Side-chain preferences of a minibinder against a halobacterial DUF192 protein

The starting design was a 63-residue minibinder with three helices and a short N-terminal loop, modelled against a DUF192 domain-containing protein from Halobacteria.

Target sequence: MYPLDDTPFVHVEHRRNGTARTLASDVEVADGFLSKSLGLMFRRKIRDDYGLVFEFDSPDRRSLHMMFVPFPIDALWLVGEEVTKKKRLRGWVGIGFGLADRIVELPAGAADDVERGDTVRLVE

Starting binder: DFFLAGLYAFLRAVAARRPEVRAEAELLIDVLERGERTDDDDEVERLERRAFDLLEALLEYLN

Here is the predicted structure of the unmutated complex.
């Protein structure tokens, strides 16, 4: 009944060559300026099944930093559903730049099998 | 952890208040600004590594 873009039950799915797997089942979408600016800052940890998704109106160069984030993450830069970059960002000091209209931040290890060019999308 | 504005504000404050690491803070700001506008994958990777090293050193010094 409710629109897909407003549902708290979306999952992050990775797909390659007909094979699909769930990368995160506890998804938070950051669509405002403040939530995008804060991201994961000031959290001590995140759950294994957590994902934070940043949405933008159009593809552009998007930067990530890990200041005040004391744990590592796997970051995915997406244009549409296509992975343009994957990078493990270390706590505190991780920095990454990539082309994206959507960014997905996951616990470190969650994107081990994800490669540039793969499909990653939000599904019900 | 998105929009480098918070990190830039922190680094500018360090540069203003800690003369002993001002040059390093200003260099890191420059590296980050270049990273935001560079679209060459090899240069991005080099700038990311440089930013990582500078930030790590700066945070160790400030602690």
């Amino acid at each position: 009944m409710y629109p897909l873009d407003d549902t708290p039950f979306v999952h992050v799915e990775h797909r390659r060559n007909g094979t699909a797997r769930t990368l995160a089942s506890d998804v938070e979408v950051a669509d405002g300026f403040l939530s995008k600016s804060l991201g994961l800052m000031f959290r001590r940890k995140i759950r294994d099944d957590y994902g934070l998704v940043f949405e933008f109106d159009s593809p552009d160069r998007r930067s990530l930093h890990m200041m005040f984030v004391p744990f590592p993450i796997d970051a995915l830069w997406l244009v549409g559903e296509e992975v343009t970059k994957k990078k493990r960002l270390r706590g505190w000091v991780g920095i990454g730049f990539g082309l994206a209209d959507r960014i997905v931040e996951l616990p470190a290890g969650a994107a081990d099998d994800v490669e540039r060019g793969d499909t990653v999308r939000l599904v019900e | 952890d998105f929009f480098l504005a918070g990190l830039y504000a922190f680094l500018r404050a360090v540069a203003a208040r800690r003369p002993e690491v001002r040059a390093e803070a200003e260099l890191l700001i420059d590296v980050l600004e270049r990273g935001e506008r560079t679209d060459d994958d090899d240069e991005v990777e080099r700038l990311e590594r440089r930013a990582f090293d500078l930030l790590e050193a700066l945070l160790e010094y400030l602690n």

The binder's N-terminal loop placed F2 among target K36, F54, F56, L64 and I103, and F3 against a target helix. Helix 1 ran past target H65 and M67, while helices 2 and 3 covered the stretch from target V93 to F97. There, binder E48 formed salt bridges with target K85 and K87. All structures and binding effects described here were computed, and would need confirming by experiment.

The first variant combined E48D and A51L in helix 3, and predicted affinity fell sharply. Besides pairing with the lysines, E48 had packed against target K87, G96 and F97 and hydrogen-bonded to the F97 backbone, while A51 rested on target I95. The variant could not be placed reliably, so its contacts were unknown. A shorter acid or a crowded leucine could each have been responsible.

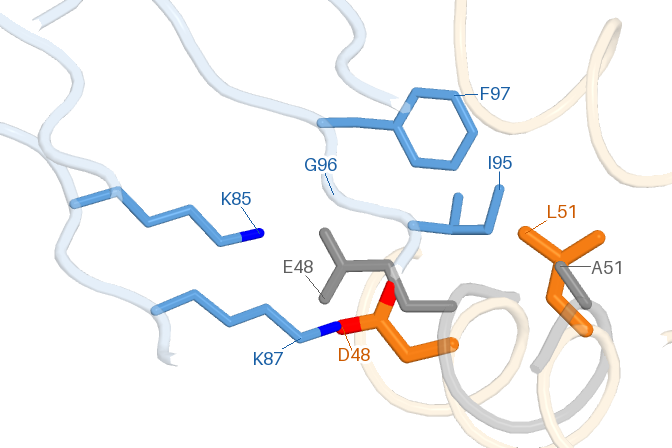
E48D and A51L laid onto the earlier pose near target K85, K87, I95 and F97, with old side chains gray, new ones orange and target residues blue. These views use one predicted model apiece and draw its polar contacts as dashes; the text follows the consensus of the predictions, so the two can differ.

With F3M, in the N-terminal loop, predicted affinity rose markedly. The phenylalanine had lain against target F33, K36 and S37. Methionine kept K36 and reached target F54 and F56, suggesting that a flexible hydrophobic chain fitted this aromatic patch more easily than a rigid ring. Helix 1 also gained contacts with target M67 and F68. This variant became the current lead.

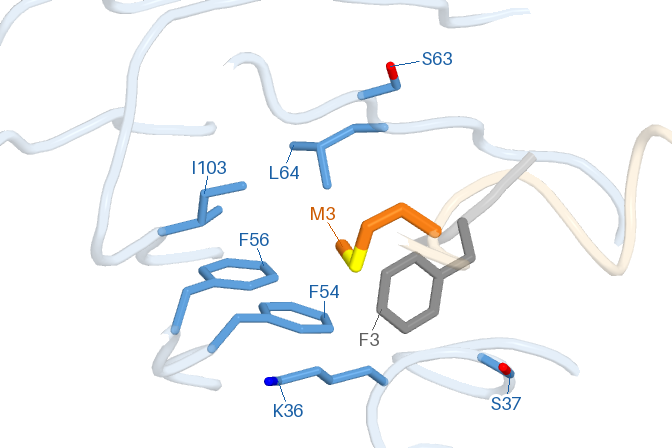
F3M with target K36, S37, F54 and F56.

Pairing A51W with L55M in helix 3 lowered predicted affinity. Tryptophan stayed on target I95 and added a hydrogen bond to the V93 backbone, and methionine preserved leucine's contacts with target M67 and V93. However, binder L32 lost target I95, and binder D1 lost a salt bridge to target R62. The large indole may have disturbed the packing around I95, though it was not tested alone.

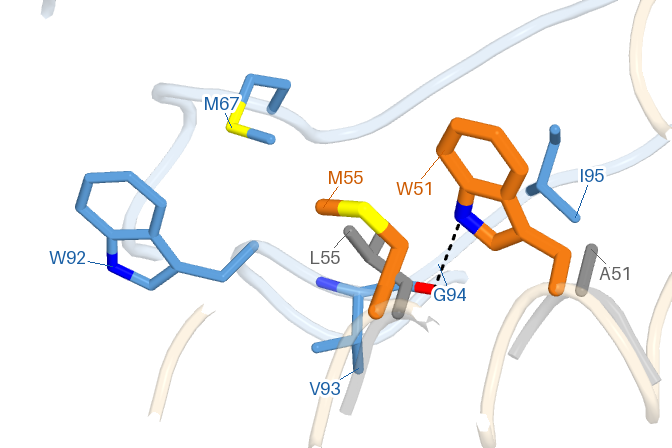
A51W and L55M beside target M67, V93 and I95.

Next came G35A in helix 2 and V44M in helix 3, and predicted affinity fell. Alanine packed against target F97, which glycine had only grazed, and its backbone hydrogen-bonded to target R61. Methionine retained valine's contact with F97 and also reached R61. Binder A51 came away from target I95, but contacts were mostly gained and did not readily explain the decline.

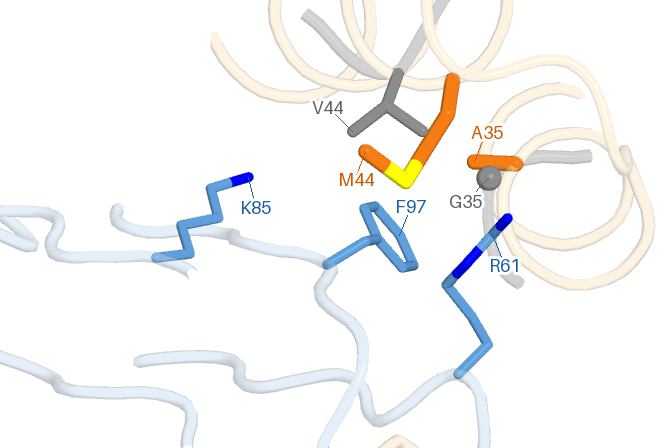
G35A and V44M near target R61, K85 and F97.

G6P in helix 1, together with F52E in helix 3, raised predicted affinity. Glycine had scarcely met target H65, whereas proline packed against target M41 and may have stiffened the start of the helix. F52 had leaned on target R90 and V93. Glutamate instead formed a salt bridge with target K87, packed along G94 and I95, and hydrogen-bonded to the I95 backbone. An acid plausibly suited this basic region, though either mutation could have supplied the gain. Both joined the current lead.

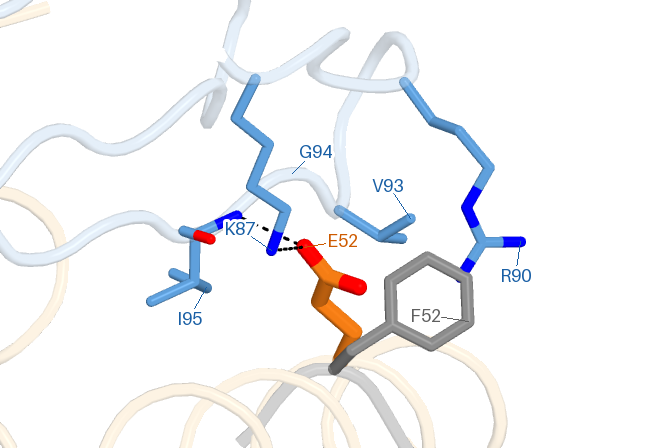
F52E among target K87, R90, G94 and I95.

The combination of F2V in the loop and L7R in helix 1 left predicted affinity essentially unchanged. Valine held phenylalanine's contacts with target F54 and F56 and added L64. Arginine lay against target M41 and H65, where leucine had been only loosely engaged. Binder M3 picked up target S63, H65 and M67 as binder L4 lost the first two, so gains and losses may have cancelled. Neither mutation was kept.

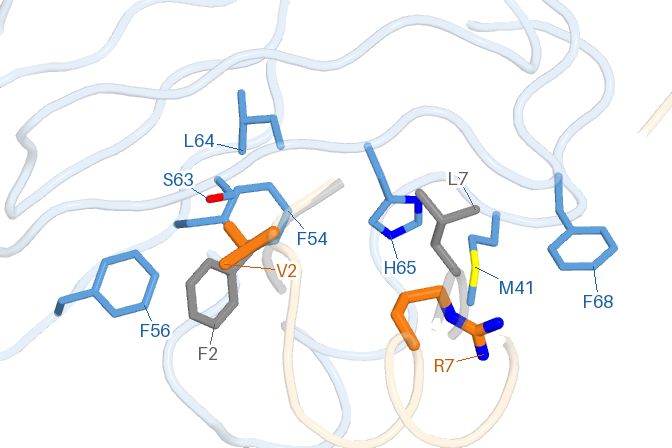
F2V and L7R with target M41, F54, F56 and H65.

When F2P was combined with G35A, predicted affinity held steady. Binder position 2 left target F54 and F56 for F33 and K36, with a backbone hydrogen bond to S37, and the alanine again met target F97. Helix 3 gave up some packing. The loop apparently had more than one workable arrangement, and the current lead stayed as it was.

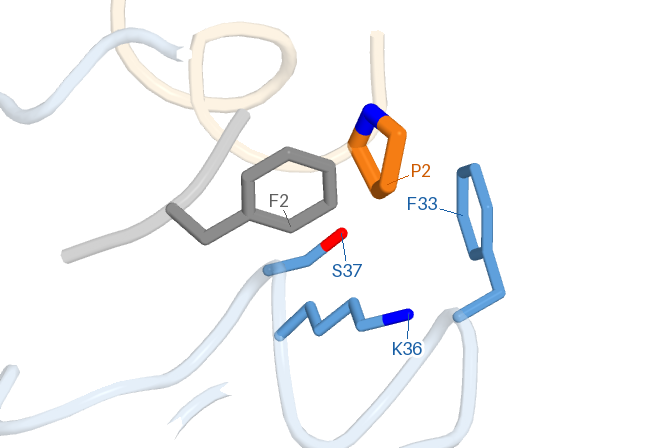
F2P near target F33, K36 and S37, with the old binder laid onto the new pose.

A variant carrying L4E in helix 1 and E48D in helix 3 showed a steep fall in predicted affinity. Position 4 traded packing against target S63 and H65 for a hydrogen bond to S63. Aspartate retained the salt bridges to target K85 and K87 and the bond to the F97 backbone, but no longer packed against K87 or F97. Both variants containing E48D had fared very poorly, which suggested that glutamate's extra methylene mattered beyond its charge. Each carried a second mutation, however, and losing the leucine could also have been costly.

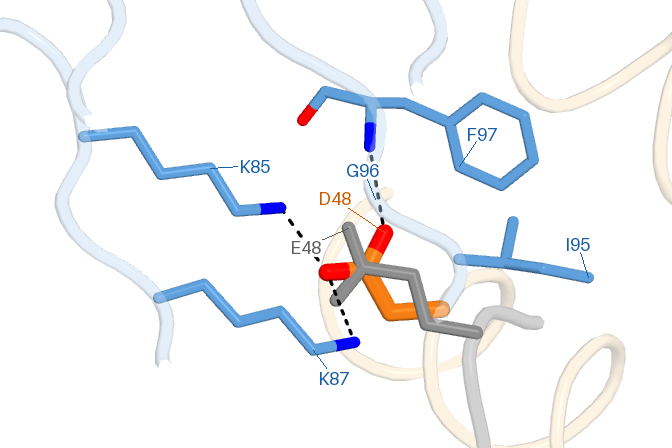
E48D with target K85, K87, G96 and F97.

L7A in helix 1 and E56D in helix 3 made no appreciable difference to predicted affinity. Alanine settled against target H65, which leucine had only brushed, and binder F10 gained target F68. The shorter aspartate lost the salt bridge from binder E56 to target R90, hinting that this pairing was dispensable. The variant was set aside.

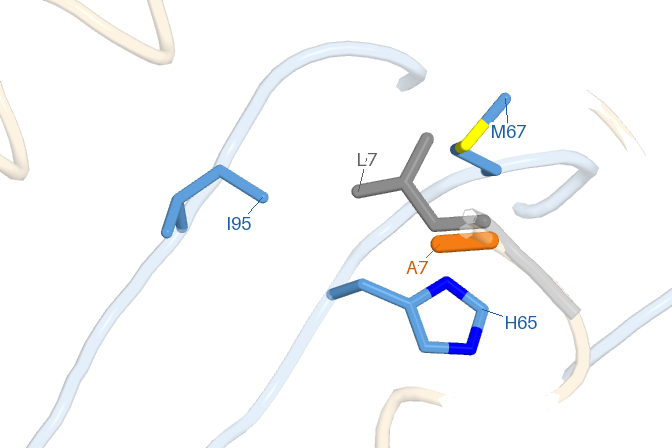
L7A beside target H65, M67 and I95.

After F10I in helix 1 and E56H in helix 3, predicted affinity was again level with the current lead. Isoleucine kept the contact with target M67 and added F68, so a branched aliphatic chain seemed an adequate partner for this hydrophobic loop. Histidine gave up the salt bridge to target R90 and only skimmed V93. Neither was carried forward.

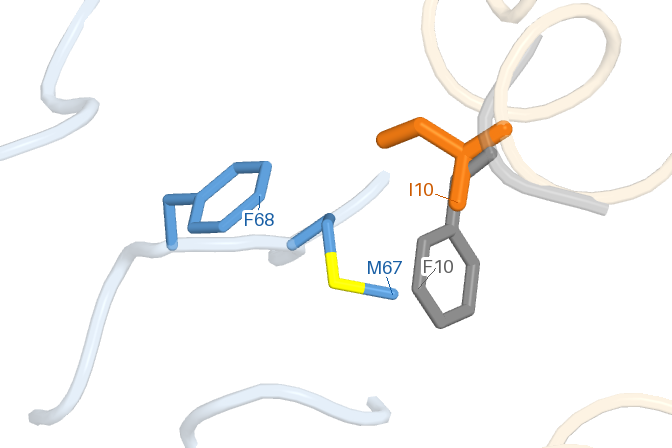
F10I with target M67 and F68.

E36M in helix 2 and E52T in helix 3 left predicted affinity about where it was. Methionine maintained packing against target S63 and F97 but lost the hydrogen bonds to R61 and S63. Threonine lost the salt bridge to target K87 and shifted its packing and hydrogen bond from the I95 region to V93. The pair was not kept, but it showed that an acid at binder position 52 was not essential in this combination.

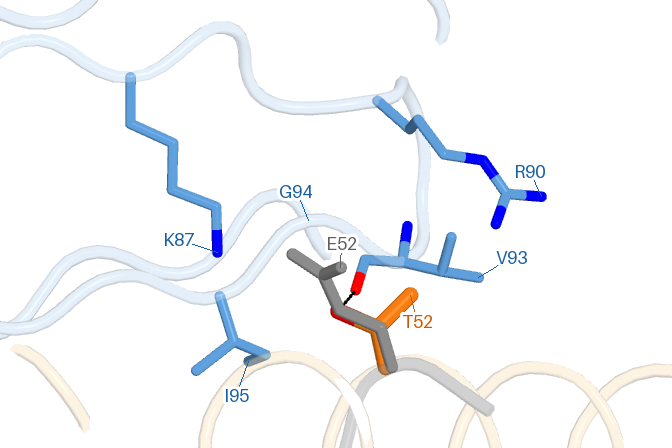
E52T near target K87, V93 and I95.

On its own, G35Y in helix 2 caused predicted affinity to fall. Where glycine had made almost no contact, tyrosine packed against target R61 and F97 and formed hydrogen bonds with R61 and S63. Meanwhile binder L4, L32 and E36 lost their packing with target H65, I95 and F97, respectively. The bulky ring probably made room for itself at the expense of the existing interface.

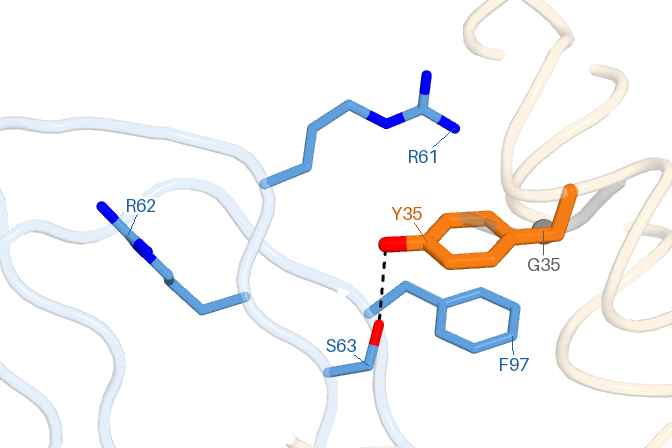
G35Y among target R61, S63 and F97.

The single mutation L55N in helix 3 had no clear effect on predicted affinity. Like leucine, asparagine lay against target V93, and it also hydrogen-bonded to that residue's backbone. The bond may have compensated for the smaller hydrophobic surface. The current lead retained leucine.

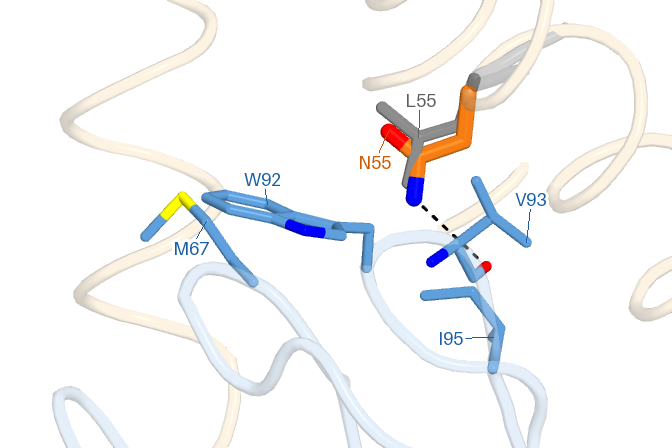
L55N with target M67, W92, V93 and I95.

With A51Q and E52H side by side in helix 3, predicted affinity fell a long way. Both original residues had packed against target I95, and E52 had also bonded to its backbone and paired with target K87. No dependable pose emerged to show what replaced these contacts. Every larger residue tried at binder position 51 had now accompanied a decline, consistent with limited room there, although histidine could have contributed.

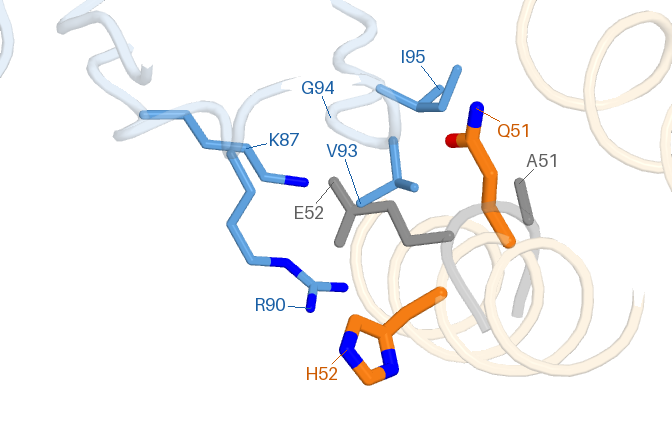
A51Q and E52H laid onto the earlier pose near target K87, R90 and I95.

Introducing F2Y and G35I left predicted affinity much the same. Tyrosine sat against target F33 and K36 instead of F54 and F56. Isoleucine packed against target F97 and made a backbone hydrogen bond to R61, while binder V44 and E48 lost their packing with F97. Added bulk at position 35 again seemed to exchange one contact for another, and the variant was not taken further.

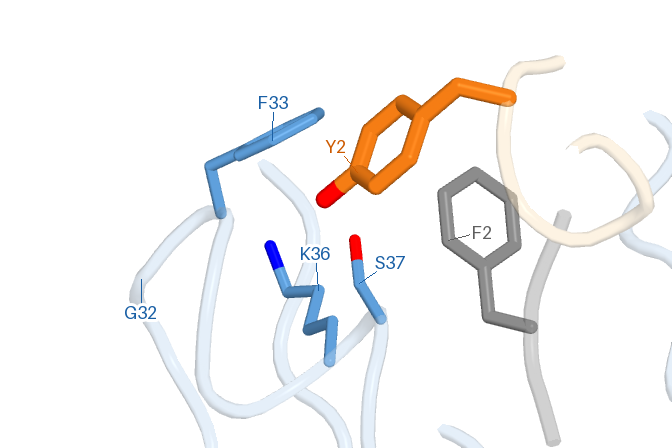
F2Y near target F33, K36 and S37, with the old binder laid onto the new pose.

T38L, in the loop between helices 2 and 3, was neutral for predicted affinity. Threonine had only just reached target R61, and leucine hydrogen-bonded to it through the backbone. The new side chain found no packing partner, which probably explained the lack of effect. Threonine stayed.

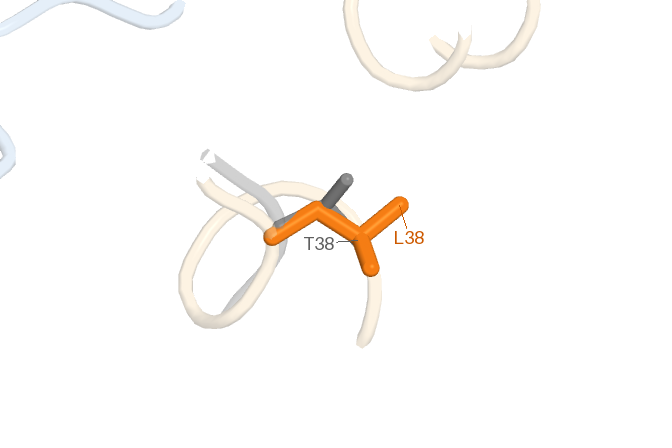
T38L, with no target residue close enough to be drawn.

L27E and L28I were made together in helix 2, and predicted affinity rose. Neither position had a steady contact with the target before or after. Elsewhere, binder E48 and L55 both gained packing against target I95. A small adjustment between the helices might have seated helix 3 better, but the direct contacts offered no explanation. Both mutations were kept.

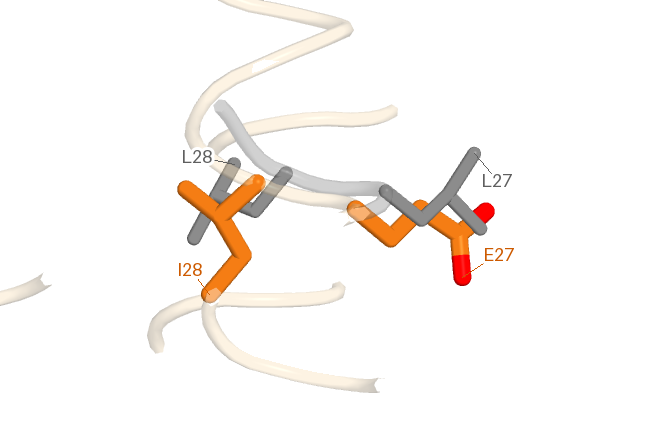
L27E and L28I, with no target residue near enough to be shown.

That variant was the best overall. It carried F3M, G6P, L27E, L28I and F52E, with a confidently modelled interface and a predicted affinity far above that of the start.

Final binder: DFMLAPLYAFLRAVAARRPEVRAEAEEIIDVLERGERTDDDDEVERLERRAEDLLEALLEYLN

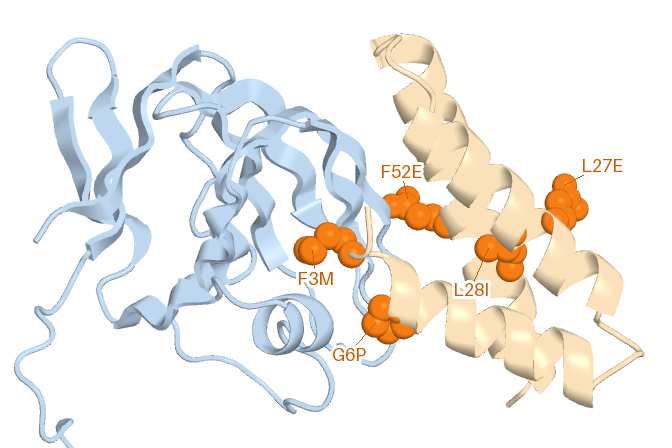
The whole final complex, with the target pale blue, the binder pale orange and side chains that differ from the start as orange spheres.

Taken together, the predictions favored a binder that engaged both the target's aromatic patch at F54 and F56 and its strand from I95 to F97. At the patch, flexible, hydrophobic methionine at binder position 3 gave the only gain traceable to a single mutation. Along the strand, the favored arrangement had glutamate at binder position 48, long enough to pack against target F97 while pairing with K85 and K87, and a small alanine at 51 against target I95. Binder L32 and V44 added hydrophobic packing nearby, and L4 covered target S63 and H65. Proline at 6 with glutamate at 52 was favored as a pair, as was glutamate at 27 with isoleucine at 28.

Binder positions 2, 7, 10, 36, 38 and 56 tolerated the substitutions tried, mostly in pairs, and 55 accepted asparagine. The predictions argued directly against tyrosine at 35 and, less certainly because the mutations were paired, against shortening the acid at 48 or enlarging the residue at 51. Extra contacts tended not to improve predicted affinity when they displaced existing packing on target I95 and F97.